The target is a DUF2019 domain-containing protein from Afipia.

Target sequence: MSRRIELETASVEDLVALFADIAVKQNAALENIRSSEYNRLYGEMEEVAAQLKSREGDQRRALLPLYTHPNPTVRFKAAIATLALAPREARDVLQLIKDRKEYPIAMNASQMLRAVDEGRYIPT

Starting binder, an 88-residue minibinder: NKDLEEAVKDILSKMAIKIKKDIDNEFEIQMFIIQFLIKVARAVSKYLSREELKEIYINFLKDVFPDMSEEEIEEIVDDILDYVEENQ

Folding the sequences together gives this model.
């Protein structure tokens, strides 16, 4: 079964689990300075998010429970993916990562909040 | 420690080229470069002063992100160095 067909037939629950798994792998690629692998995983996450977005009612809303995931990179990526749907709640997640000083990802959360506030990042 | 300073500048330059080549999204490039700067700072923090490393990092980020303000660059560098000092 091709990758597109696998995503198109996957349940929302399976897509959310896949999203979280990809975020964990992205964190590992970041820690090991594997930029090519990171970009591939970024593309995979974009495909999962796009599939959720295409589902009736924009099922990226199913990512909201990831806001309390124990891994701060998972929380960070879920917040980014839902900034357009739940801007206040997503910003609160980013702010909490920053306030809890969950480094190193807390620096990325700080930069994203600044980018959103300054209009350099427009969530879609 | 001039030899170490030059080695740091060289690895930052080479890695920035690789990161920009490998990663398509500009915001993800920025995030990845920040993480790399943290790793380098941890590796050299016992051998270079904060002032030495800050100067290297500011000049590096000016080159890599020419549209980023000097105020934002200095804030990023101070955050990186504060984190490394607090977590040694």
């Amino acid at each position: 079964m091709s990758r597109r067909i696998e995503l198109e037939t996957a349940s929302v629950e399976d897509l959310v689990a896949l999203f979280a798994d990809i975020a964990v792998k992205q964190n590992a690629a970041l820690e090991n300075i594997r930029s090519s692998e990171y970009n591939r995983l970024y593309g995979e996450m974009e495909e999962v998010a796009a599939q959720l977005k295409s589902r009736e009612g924009d099922q990226r809303r199913a990512l909201l429970p990831l806001y309390t995931h124990p891994n701060p990179t998972v929380r960070f990526k879920a917040a980014i993916a839902t900034l357009a749907l739940a801007p206040r709640e997503a910003r609160d997640v980013l702010q909490l990562i920053k306030d809890r000083k969950e480094y190193p990802i807390a620096m990325n959360a700080s930069q994203m909040l600044r980018a959103v506030d300054e209009g350099r990042y427009i969530p879609t | 420690n001039k030899d170490l300073e030059e080695a740091v500048k060289d690895i930052l330059s080479k890695m920035a080229i690789k990161i920009k080549k490998d990663i398509d999204n500009e915001f993800e490039i920025q995030m990845f470069i920040i993480q790399f700067l943290i790793k380098v700072a941890r590796a050299v923090s016992k051998y270079l002063s904060r002032e030495e490393l800050k100067e290297i990092y500011i000049n590096f980020l000016k080159d890599v992100f020419p549209d980023m303000s000097e105020e934002e660059i200095e804030e990023i560098v101070d955050d990186i160095l504060d984190y490394v000092e607090e977590n040694q």

The site is mostly helical. One part runs from the target's Leu30 to Tyr42 and another from Tyr103 to Arg114, with Phe76 and Lys77 also taking part. The binder lays its helix 2 across both parts, supported by helix 1, the loop between these helices, and helix 4. All structures here are computed models, and the binding outcomes are predictions drawn from them, not measurements.

## Design 1: D24L+E28W

The binder's loop residue Asp24 hydrogen-bonds to target Asn39. Glu28, on helix 2, hydrogen-bonds to target Tyr38, touches Tyr42 and forms a salt bridge with Lys77. Does D24L+E28W give the target a stronger predicted partner than the starting design?

No, the models give a weaker one. Trp28 lies against target Tyr38, Tyr42, Phe76 and Lys77, while Leu24 finds no lasting contact. The added nonpolar surface probably cannot repay the lost hydrogen bonds and salt bridge.

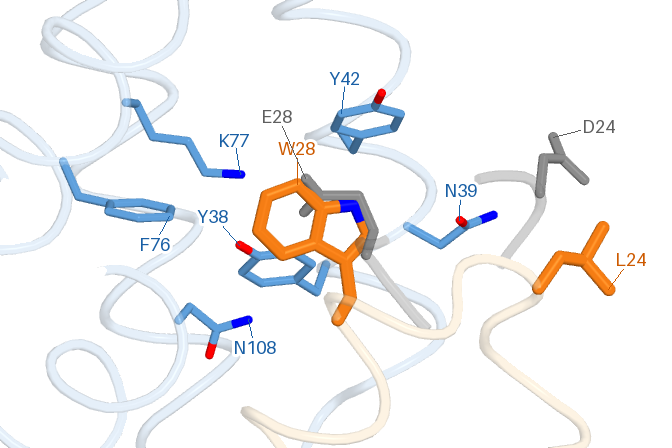
E28W and D24L, with old side chains in gray, new ones in orange, and target residues including Tyr38, Asn39 and Lys77 in blue. Each close-up shows one of several predicted models, with close polar atoms joined by dashes; the text counts only contacts that most of the models share.

## Design 2: I23V+M31L+F32Y+D79T

Binder Ile23 touches target Ser35, Met31 meets target Phe76 and Asn108, and Asp79 grazes target Met107. Binder Phe32 nestles among target Leu30, Ile33, Arg34, Ser35 and Tyr38. Is the I23V+M31L+F32Y+D79T variant predicted to be worse at binding?

Yes, it is modelled as worse, so the starting design stays. Tyr32 hydrogen-bonds to the backbone of target Ser35 but leaves Ile33 and Arg34, and binder Asp22 loses its hold on that serine. The new hydroxyl may disturb the fit, though any of the four mutations could contribute.

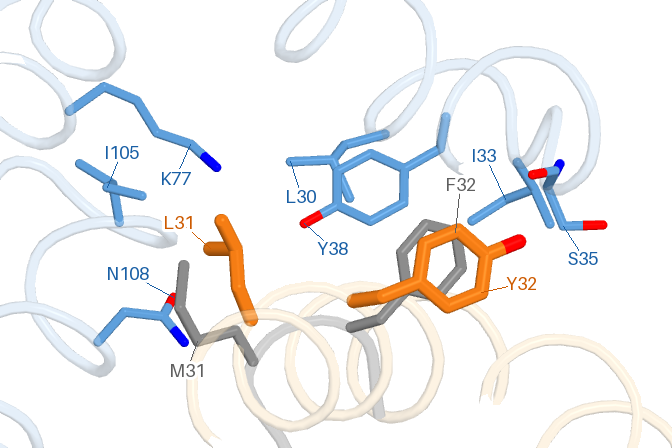
F32Y and M31L beside target Leu30, Ile33, Ser35, Tyr38 and Asn108.

## Design 3: Q35N+Y83H

Gln35, on the binder's helix 2, rests against target Leu30 and Pro104, while Tyr83 on helix 4 meets target Tyr103. Does Q35N+Y83H improve predicted binding?

Yes, predicted binding goes up, and this becomes the best design so far. Both positions keep their partners, and Asn35 adds a hydrogen bond to the backbone of target Leu30. The shorter side chain may place its amide more favorably, although its effect is not separated from that of His83.

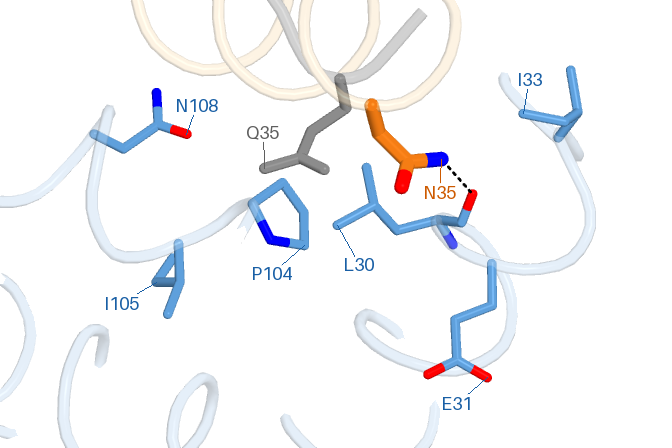
Q35N with target Leu30, Glu31 and Pro104.

## Design 4: I19F+F27L

Ile19, on the binder's helix 1, only brushes target Ser35, and Phe27 on helix 2 covers target Gln111 and Met112. After I19F+F27L, how well is the binder expected to bind?

About as well as before, the models suggest, so neither mutation is kept. Phe19 reaches target Ile33 as binder Met15 loses it, and Leu27 retains only target Met112. Gains and losses may cancel.

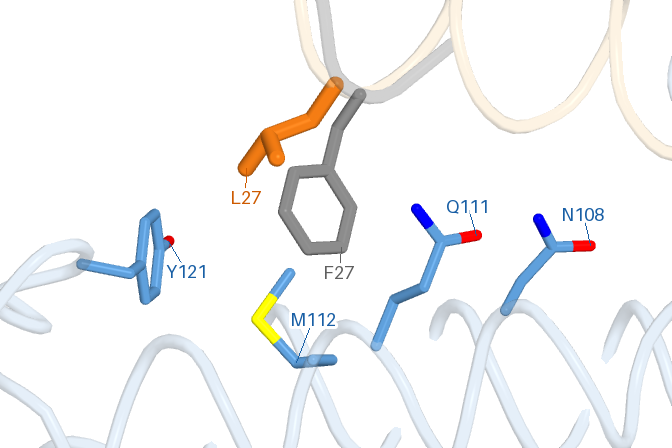
F27L near target Gln111 and Met112.

## Design 5: F32E+K39A

Binder Phe32 fills the pocket between target Leu30 and Tyr38. Further along helix 2, Lys39 touches target Ile33 and hydrogen-bonds to the backbone of Glu31. Is this a worse binder in the models after F32E+K39A?

Yes, it is predicted to bind far worse. Glu32 touches only target Ser35, and Ala39 makes no steady contact. A carboxylate is probably a poor substitute for a ring among nonpolar neighbors, and removing the lysine may add to the cost.

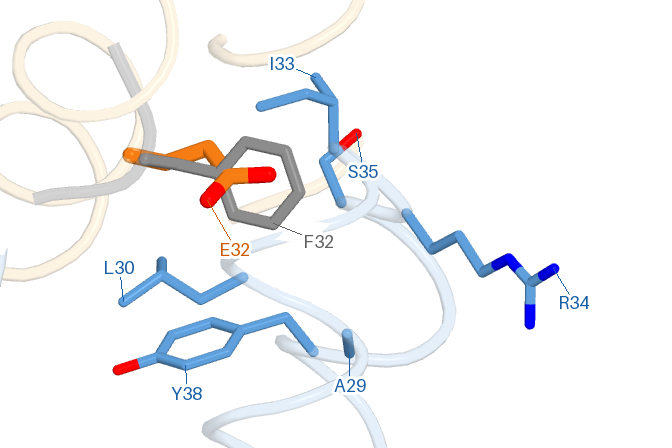
F32E among target Leu30, Ile33, Ser35 and Tyr38.

## Design 6: F36A+M68L

Phe36, on the binder's helix 2, leans on target Ile33, while the loop residue Met68 scarcely reaches target Gln111. Would you expect F36A+M68L to give the target a stronger partner?

The prediction is for a weaker one. Ala36 hardly reaches target Ile33, and Leu68 remains peripheral. Uncovering that nonpolar isoleucine seems the likelier cause.

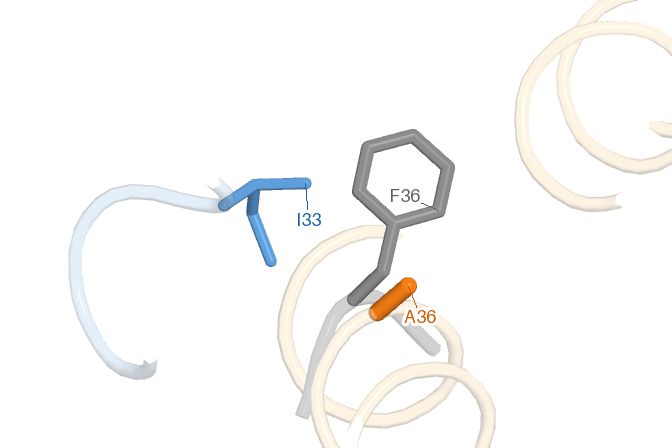
F36A beside target Ile33.

## Design 7: I19S+E28Y+K39I+E72Y

Binder Glu28 and Glu72, the latter on helix 4, form salt bridges with target Lys77 and Arg114 respectively. Binder Lys39 bonds to the target's Glu31 backbone, and Ile19 skims target Ser35. Is the I19S+E28Y+K39I+E72Y variant computed to bind worse than the best design so far?

Yes, far worse in the models. Tyr28, Ile39 and Tyr72 still touch the target, but both salt bridges disappear, along with the hydrogen bonds to target Tyr38 and Glu31. Contact alone apparently does not replace these polar pairings.

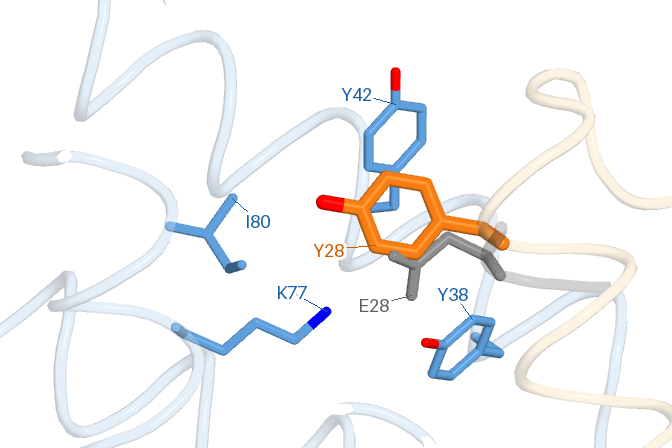
E28Y with target Tyr38, Tyr42 and Lys77.

## Design 8: I19L+I38A

Binder Ile19 lies at the fringe near target Ser35, whereas Ile38 on helix 2 sits against target Pro104. Does I19L+I38A make for better predicted binding?

No, predicted binding falls. Leu19 stays marginal, Ala38 loses the proline, and binder Glu72 loses its salt bridge to target Arg114. A methyl group is probably too small to cover the proline ring.

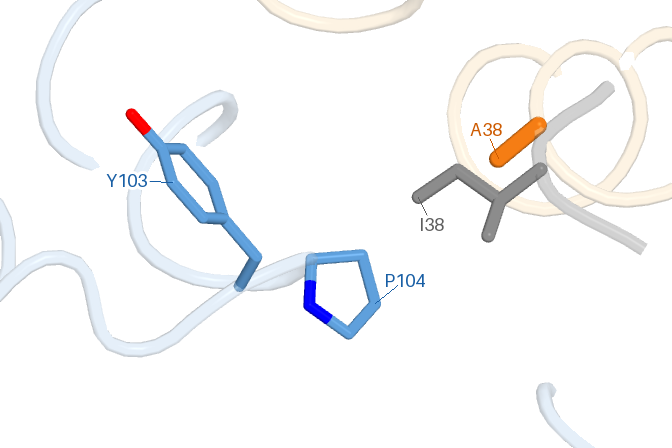
I38A near target Tyr103 and Pro104.

## Design 9: D22G+F27I+F32E+M68L

Asp22, on the binder's helix 1, hydrogen-bonds to target Ser35 and, through its backbone, to Asn39. Binder Phe27 covers target Gln111 and Met112, Phe32 occupies its pocket, and Met68 is peripheral. After D22G+F27I+F32E+M68L, how well is the binder predicted to bind?

Far less well than before, by prediction. The models settle on no reliable placement, so new contacts cannot be described. F32E is a suspect again, and glycine may also loosen helix 1.

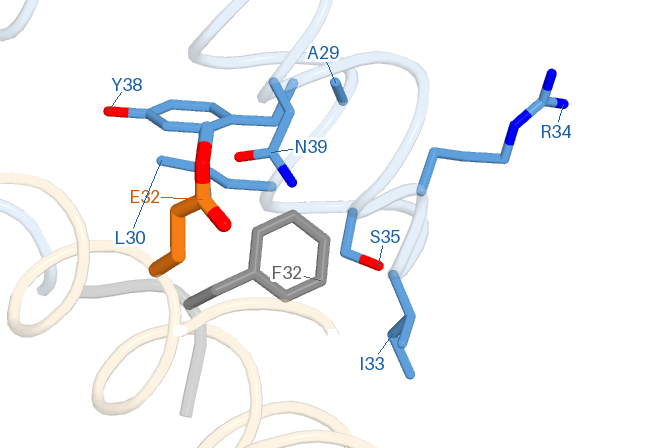
F32E with target Leu30, Ile33, Tyr38 and Asn39.

## Design 10: I34V+D79E

In the best design so far, Ile34 on helix 2 and Asp79 on helix 4 both touch target Met107. Is the binder predicted to be worse after I34V+D79E?

No, it is predicted to bind better, and both mutations carry forward. Each position keeps target Met107, while Val34 adds target Gln111 and Glu79 hydrogen-bonds to target Tyr103. Glutamate's extra reach plausibly helps, and the gain comes even though binder Asn35 loses its bond to the target backbone.

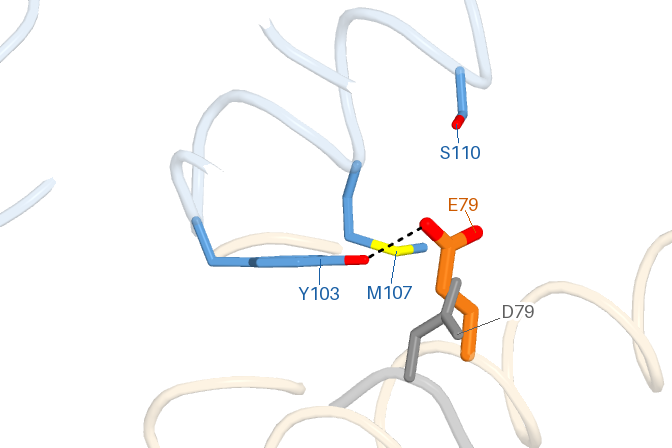
D79E beside target Tyr103, Met107 and Ser110.

## Design 11: D22S+D24N+M31D+F32I

Binder Asp22 and Asp24 hold target Ser35 and Asn39 between them, Met31 meets target Phe76 and Asn108, and Phe32 fills its pocket. Does D22S+D24N+M31D+F32I offer the target a stronger modelled partner?

No, a far weaker one is predicted. Ser22 and Asn24 lose the hydrogen bonds, and Ile32 keeps only target Leu30. Asp31 bonds to target Tyr38 and Asn108, but probably pays for bringing a charge into largely nonpolar surroundings.

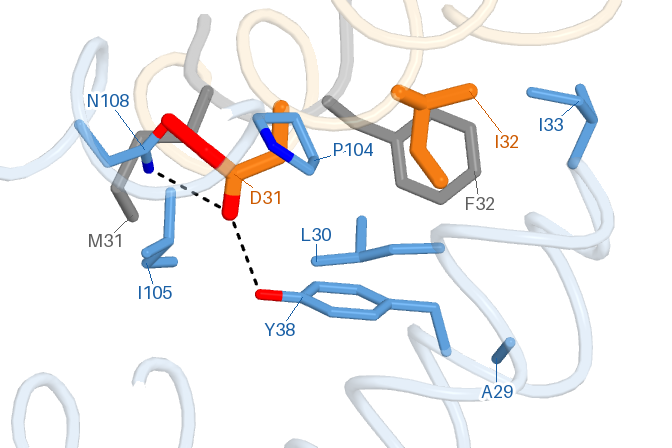
M31D and F32I among target Leu30, Tyr38, Ile105 and Asn108.

## Design 12: E28D+E72Y

Binder Glu28 engages target Tyr38, Tyr42 and Lys77. Binder Glu72 now pairs with target Arg114 and Arg120, close to the like charge of Glu118. Is the E28D+E72Y variant expected to be worse at binding?

Yes, it is computed to be worse. Asp28 keeps the hydrogen bond and salt bridge but loses target Tyr42, and Tyr72 merely rests on target Arg114. The lost charge pairs at position 72 may matter, as may the shorter reach at 28.

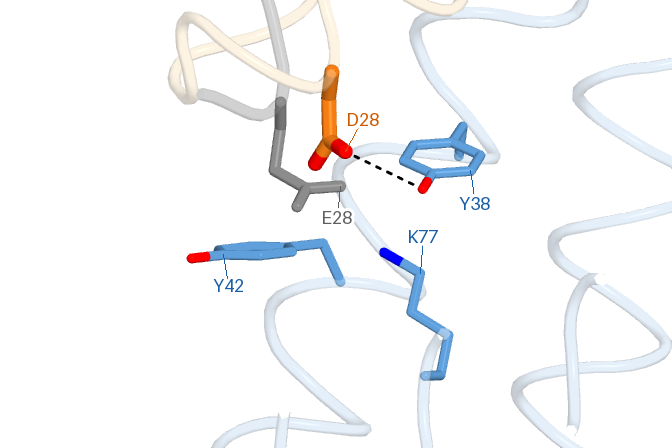
E28D with target Tyr38, Tyr42 and Lys77.

## Design 13: F32V+H83I

Binder Phe32 spans target Leu30, Ile33, Arg34, Ser35 and Tyr38, and His83 lies on target Tyr103. Does F32V+H83I raise predicted binding?

No, the modelled binding is worse. Ile83 adds target Met107, but Val32 reaches only target Leu30 and Tyr38. Being nonpolar seems insufficient here, since the pocket appears to favor a broad, flat ring.

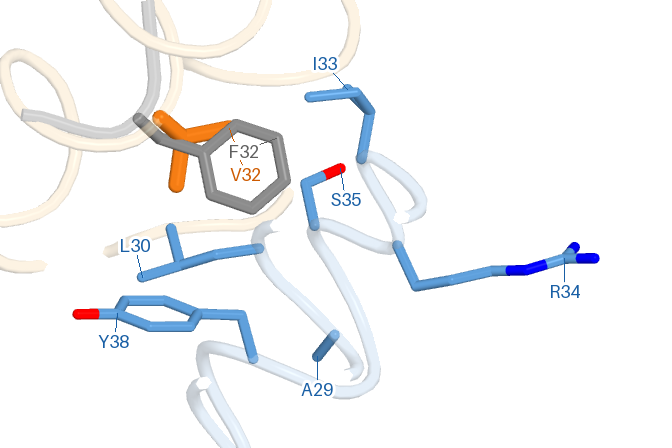
F32V among target Leu30, Ile33, Arg34 and Tyr38.

## Design 14: E28D+Q30F+M31L+E72R

Binder Glu28 and Glu72 hold their salt bridges, Gln30 only grazes target Gln111, and Met31 meets target Phe76 and Asn108. After E28D+Q30F+M31L+E72R, how well does the binder bind in the models?

Better than before, by prediction, making this the best design so far. Phe30 spreads over target Met107, Asn108 and Gln111, and Leu31 fits among target Leu30, Tyr38, Pro104, Ile105 and Asn108. Asp28 keeps the bridge to target Lys77, while Arg72 hydrogen-bonds to target Ser110 and Gln111 despite the nearby positive Arg114. Fuller packing and new hydrogen bonds may outweigh the lost salt bridges, but no single mutation can take the credit.

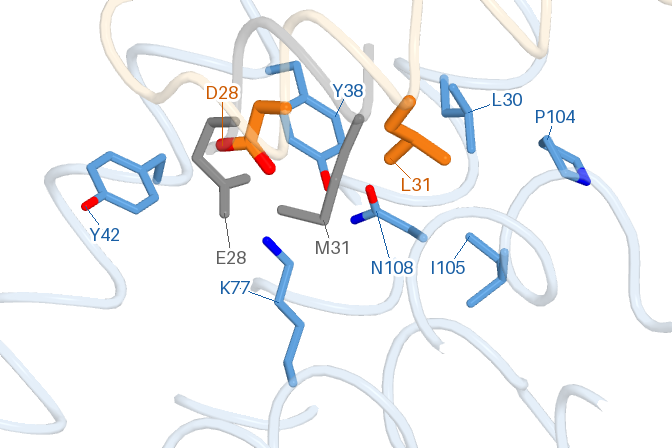
M31L and E28D with target Leu30, Tyr38, Lys77, Pro104 and Ile105.

## Design 15: N25D+H83Y

The binder's loop residue Asn25 touches target Tyr42, and His83 touches target Tyr103. Does N25D+H83Y leave a worse predicted binder than the best design so far?

No, it is predicted to bind about the same, and the pair is not kept. Both contacts persist, suggesting tolerant positions. That tyrosine can return at 83 also hints that Q35N mattered more in design 3.

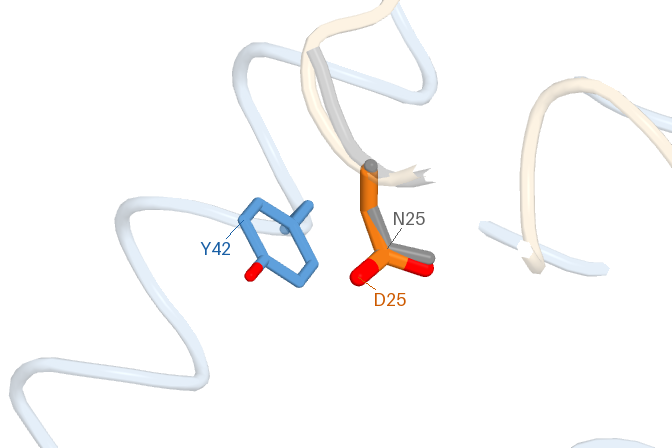
N25D beside target Tyr42.

## Design 16: D22Y+L31K

Binder Asp22 hydrogen-bonds to target Ser35 and Asn39, while Leu31 sits between the two parts of the site. Is D22Y+L31K expected to give the target a stronger partner?

No, the computed partner is far weaker. Lys31 bonds to target Asn27 but leaves Leu30, Tyr38 and Pro104. Tyr22 makes contact without the aspartate's hydrogen bonds, and binder Asp24 lets go of target Asn39. A charge in a nonpolar hollow and a rearranged loop are both plausible costs.

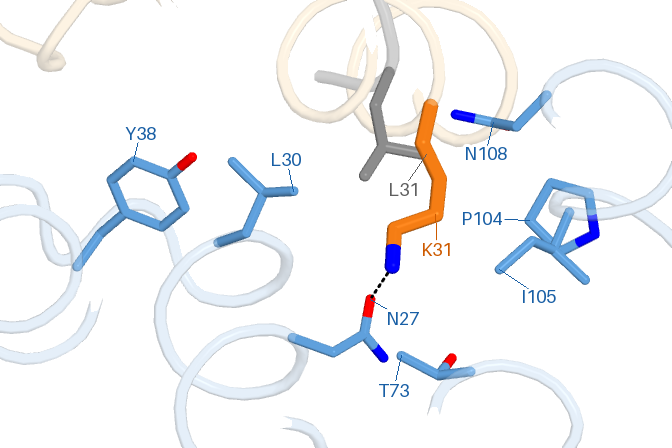
L31K among target Asn27, Leu30, Tyr38, Ile105 and Asn108.

## Design 17: N25E+F27Y

Binder Asn25 rests on target Tyr42, and Phe27 now covers target Gln111, Met112 and Ala115. Is the N25E+F27Y variant predicted to be worse at binding?

No, it is modelled as equivalent, and the best design so far stands. Glu25 keeps target Tyr42. Tyr27 loses target Ala115, while its backbone bonds to target Asn108. This position seems to have room for a hydroxyl.

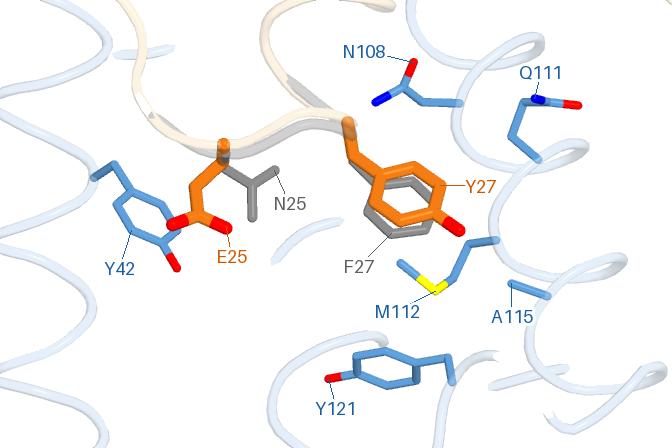
F27Y and N25E with target Tyr42, Asn108, Gln111 and Met112.

## Design 18: I23Q+H83F

Ile23, in the binder's loop, touches target Ser35, and His83 meets target Tyr103. Does I23Q+H83F improve computed binding?

No, predicted binding stays about the same, and neither mutation is kept. Gln23 adds contact with target Asn39, and Phe83 stays on target Tyr103. Both positions probably accept some variety.

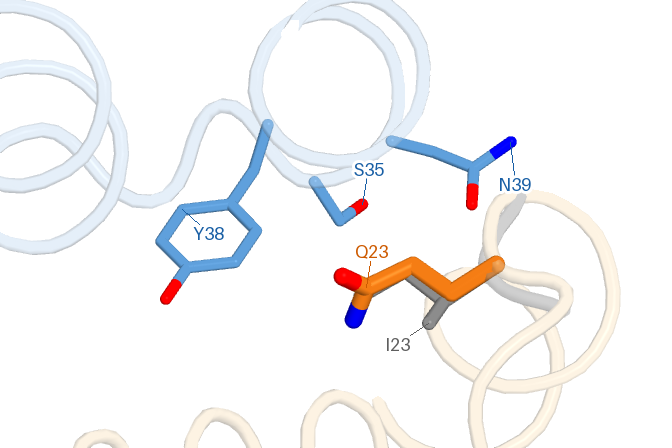
I23Q near target Ser35, Tyr38 and Asn39.

## What the predictions favor

The best design overall is design 14, which carries E28D+Q30F+M31L+I34V+Q35N+E72R+D79E+Y83H. It is predicted to bind far better than the starting design, with a confidently modelled interface.

Final sequence: NKDLEEAVKDILSKMAIKIKKDIDNEFDIFLFIVNFLIKVARAVSKYLSREELKEIYINFLKDVFPDMSEERIEEIVDEILDHVEENQ

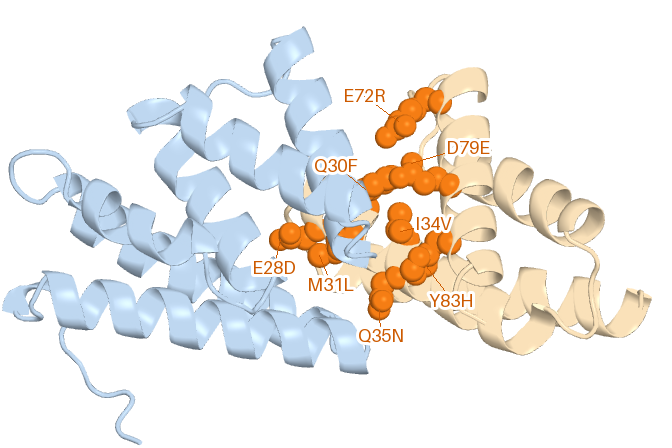
The final complex, with the target in pale blue, the binder in pale orange, and side chains that differ from the start as orange spheres.

The predictions favor a nonpolar core on the binder's helix 2. Phe32 fills the pocket formed by target Leu30, Ile33 and Tyr38, Leu31 bridges the two parts of the site, and Phe30 covers target Met107 and Gln111. Bulky nonpolar side chains at binder positions 36 and 38 appear useful against target Ile33 and Pro104. Because the mutations always come in groups, each of these preferences is an inference.

Around that core, the models favor polar partners: binder Asp22 and Asp24 for target Ser35 and Asn39, an acid at 28 for target Lys77, and Glu79 for target Tyr103. Binder Asn35 and Lys39 bond to the target's backbone, and position 72 fares better in designs where it makes salt bridges or hydrogen bonds. Binder positions 23, 25 and 27 allow some variation, and 83 accepts several aromatic rings.

The changes to avoid, by these predictions, are a charge at binder position 31 or 32, a smaller or more polar replacement for Phe32, alanine at 36 or 38, and trading the surrounding hydrogen bonds and salt bridges for bulk alone.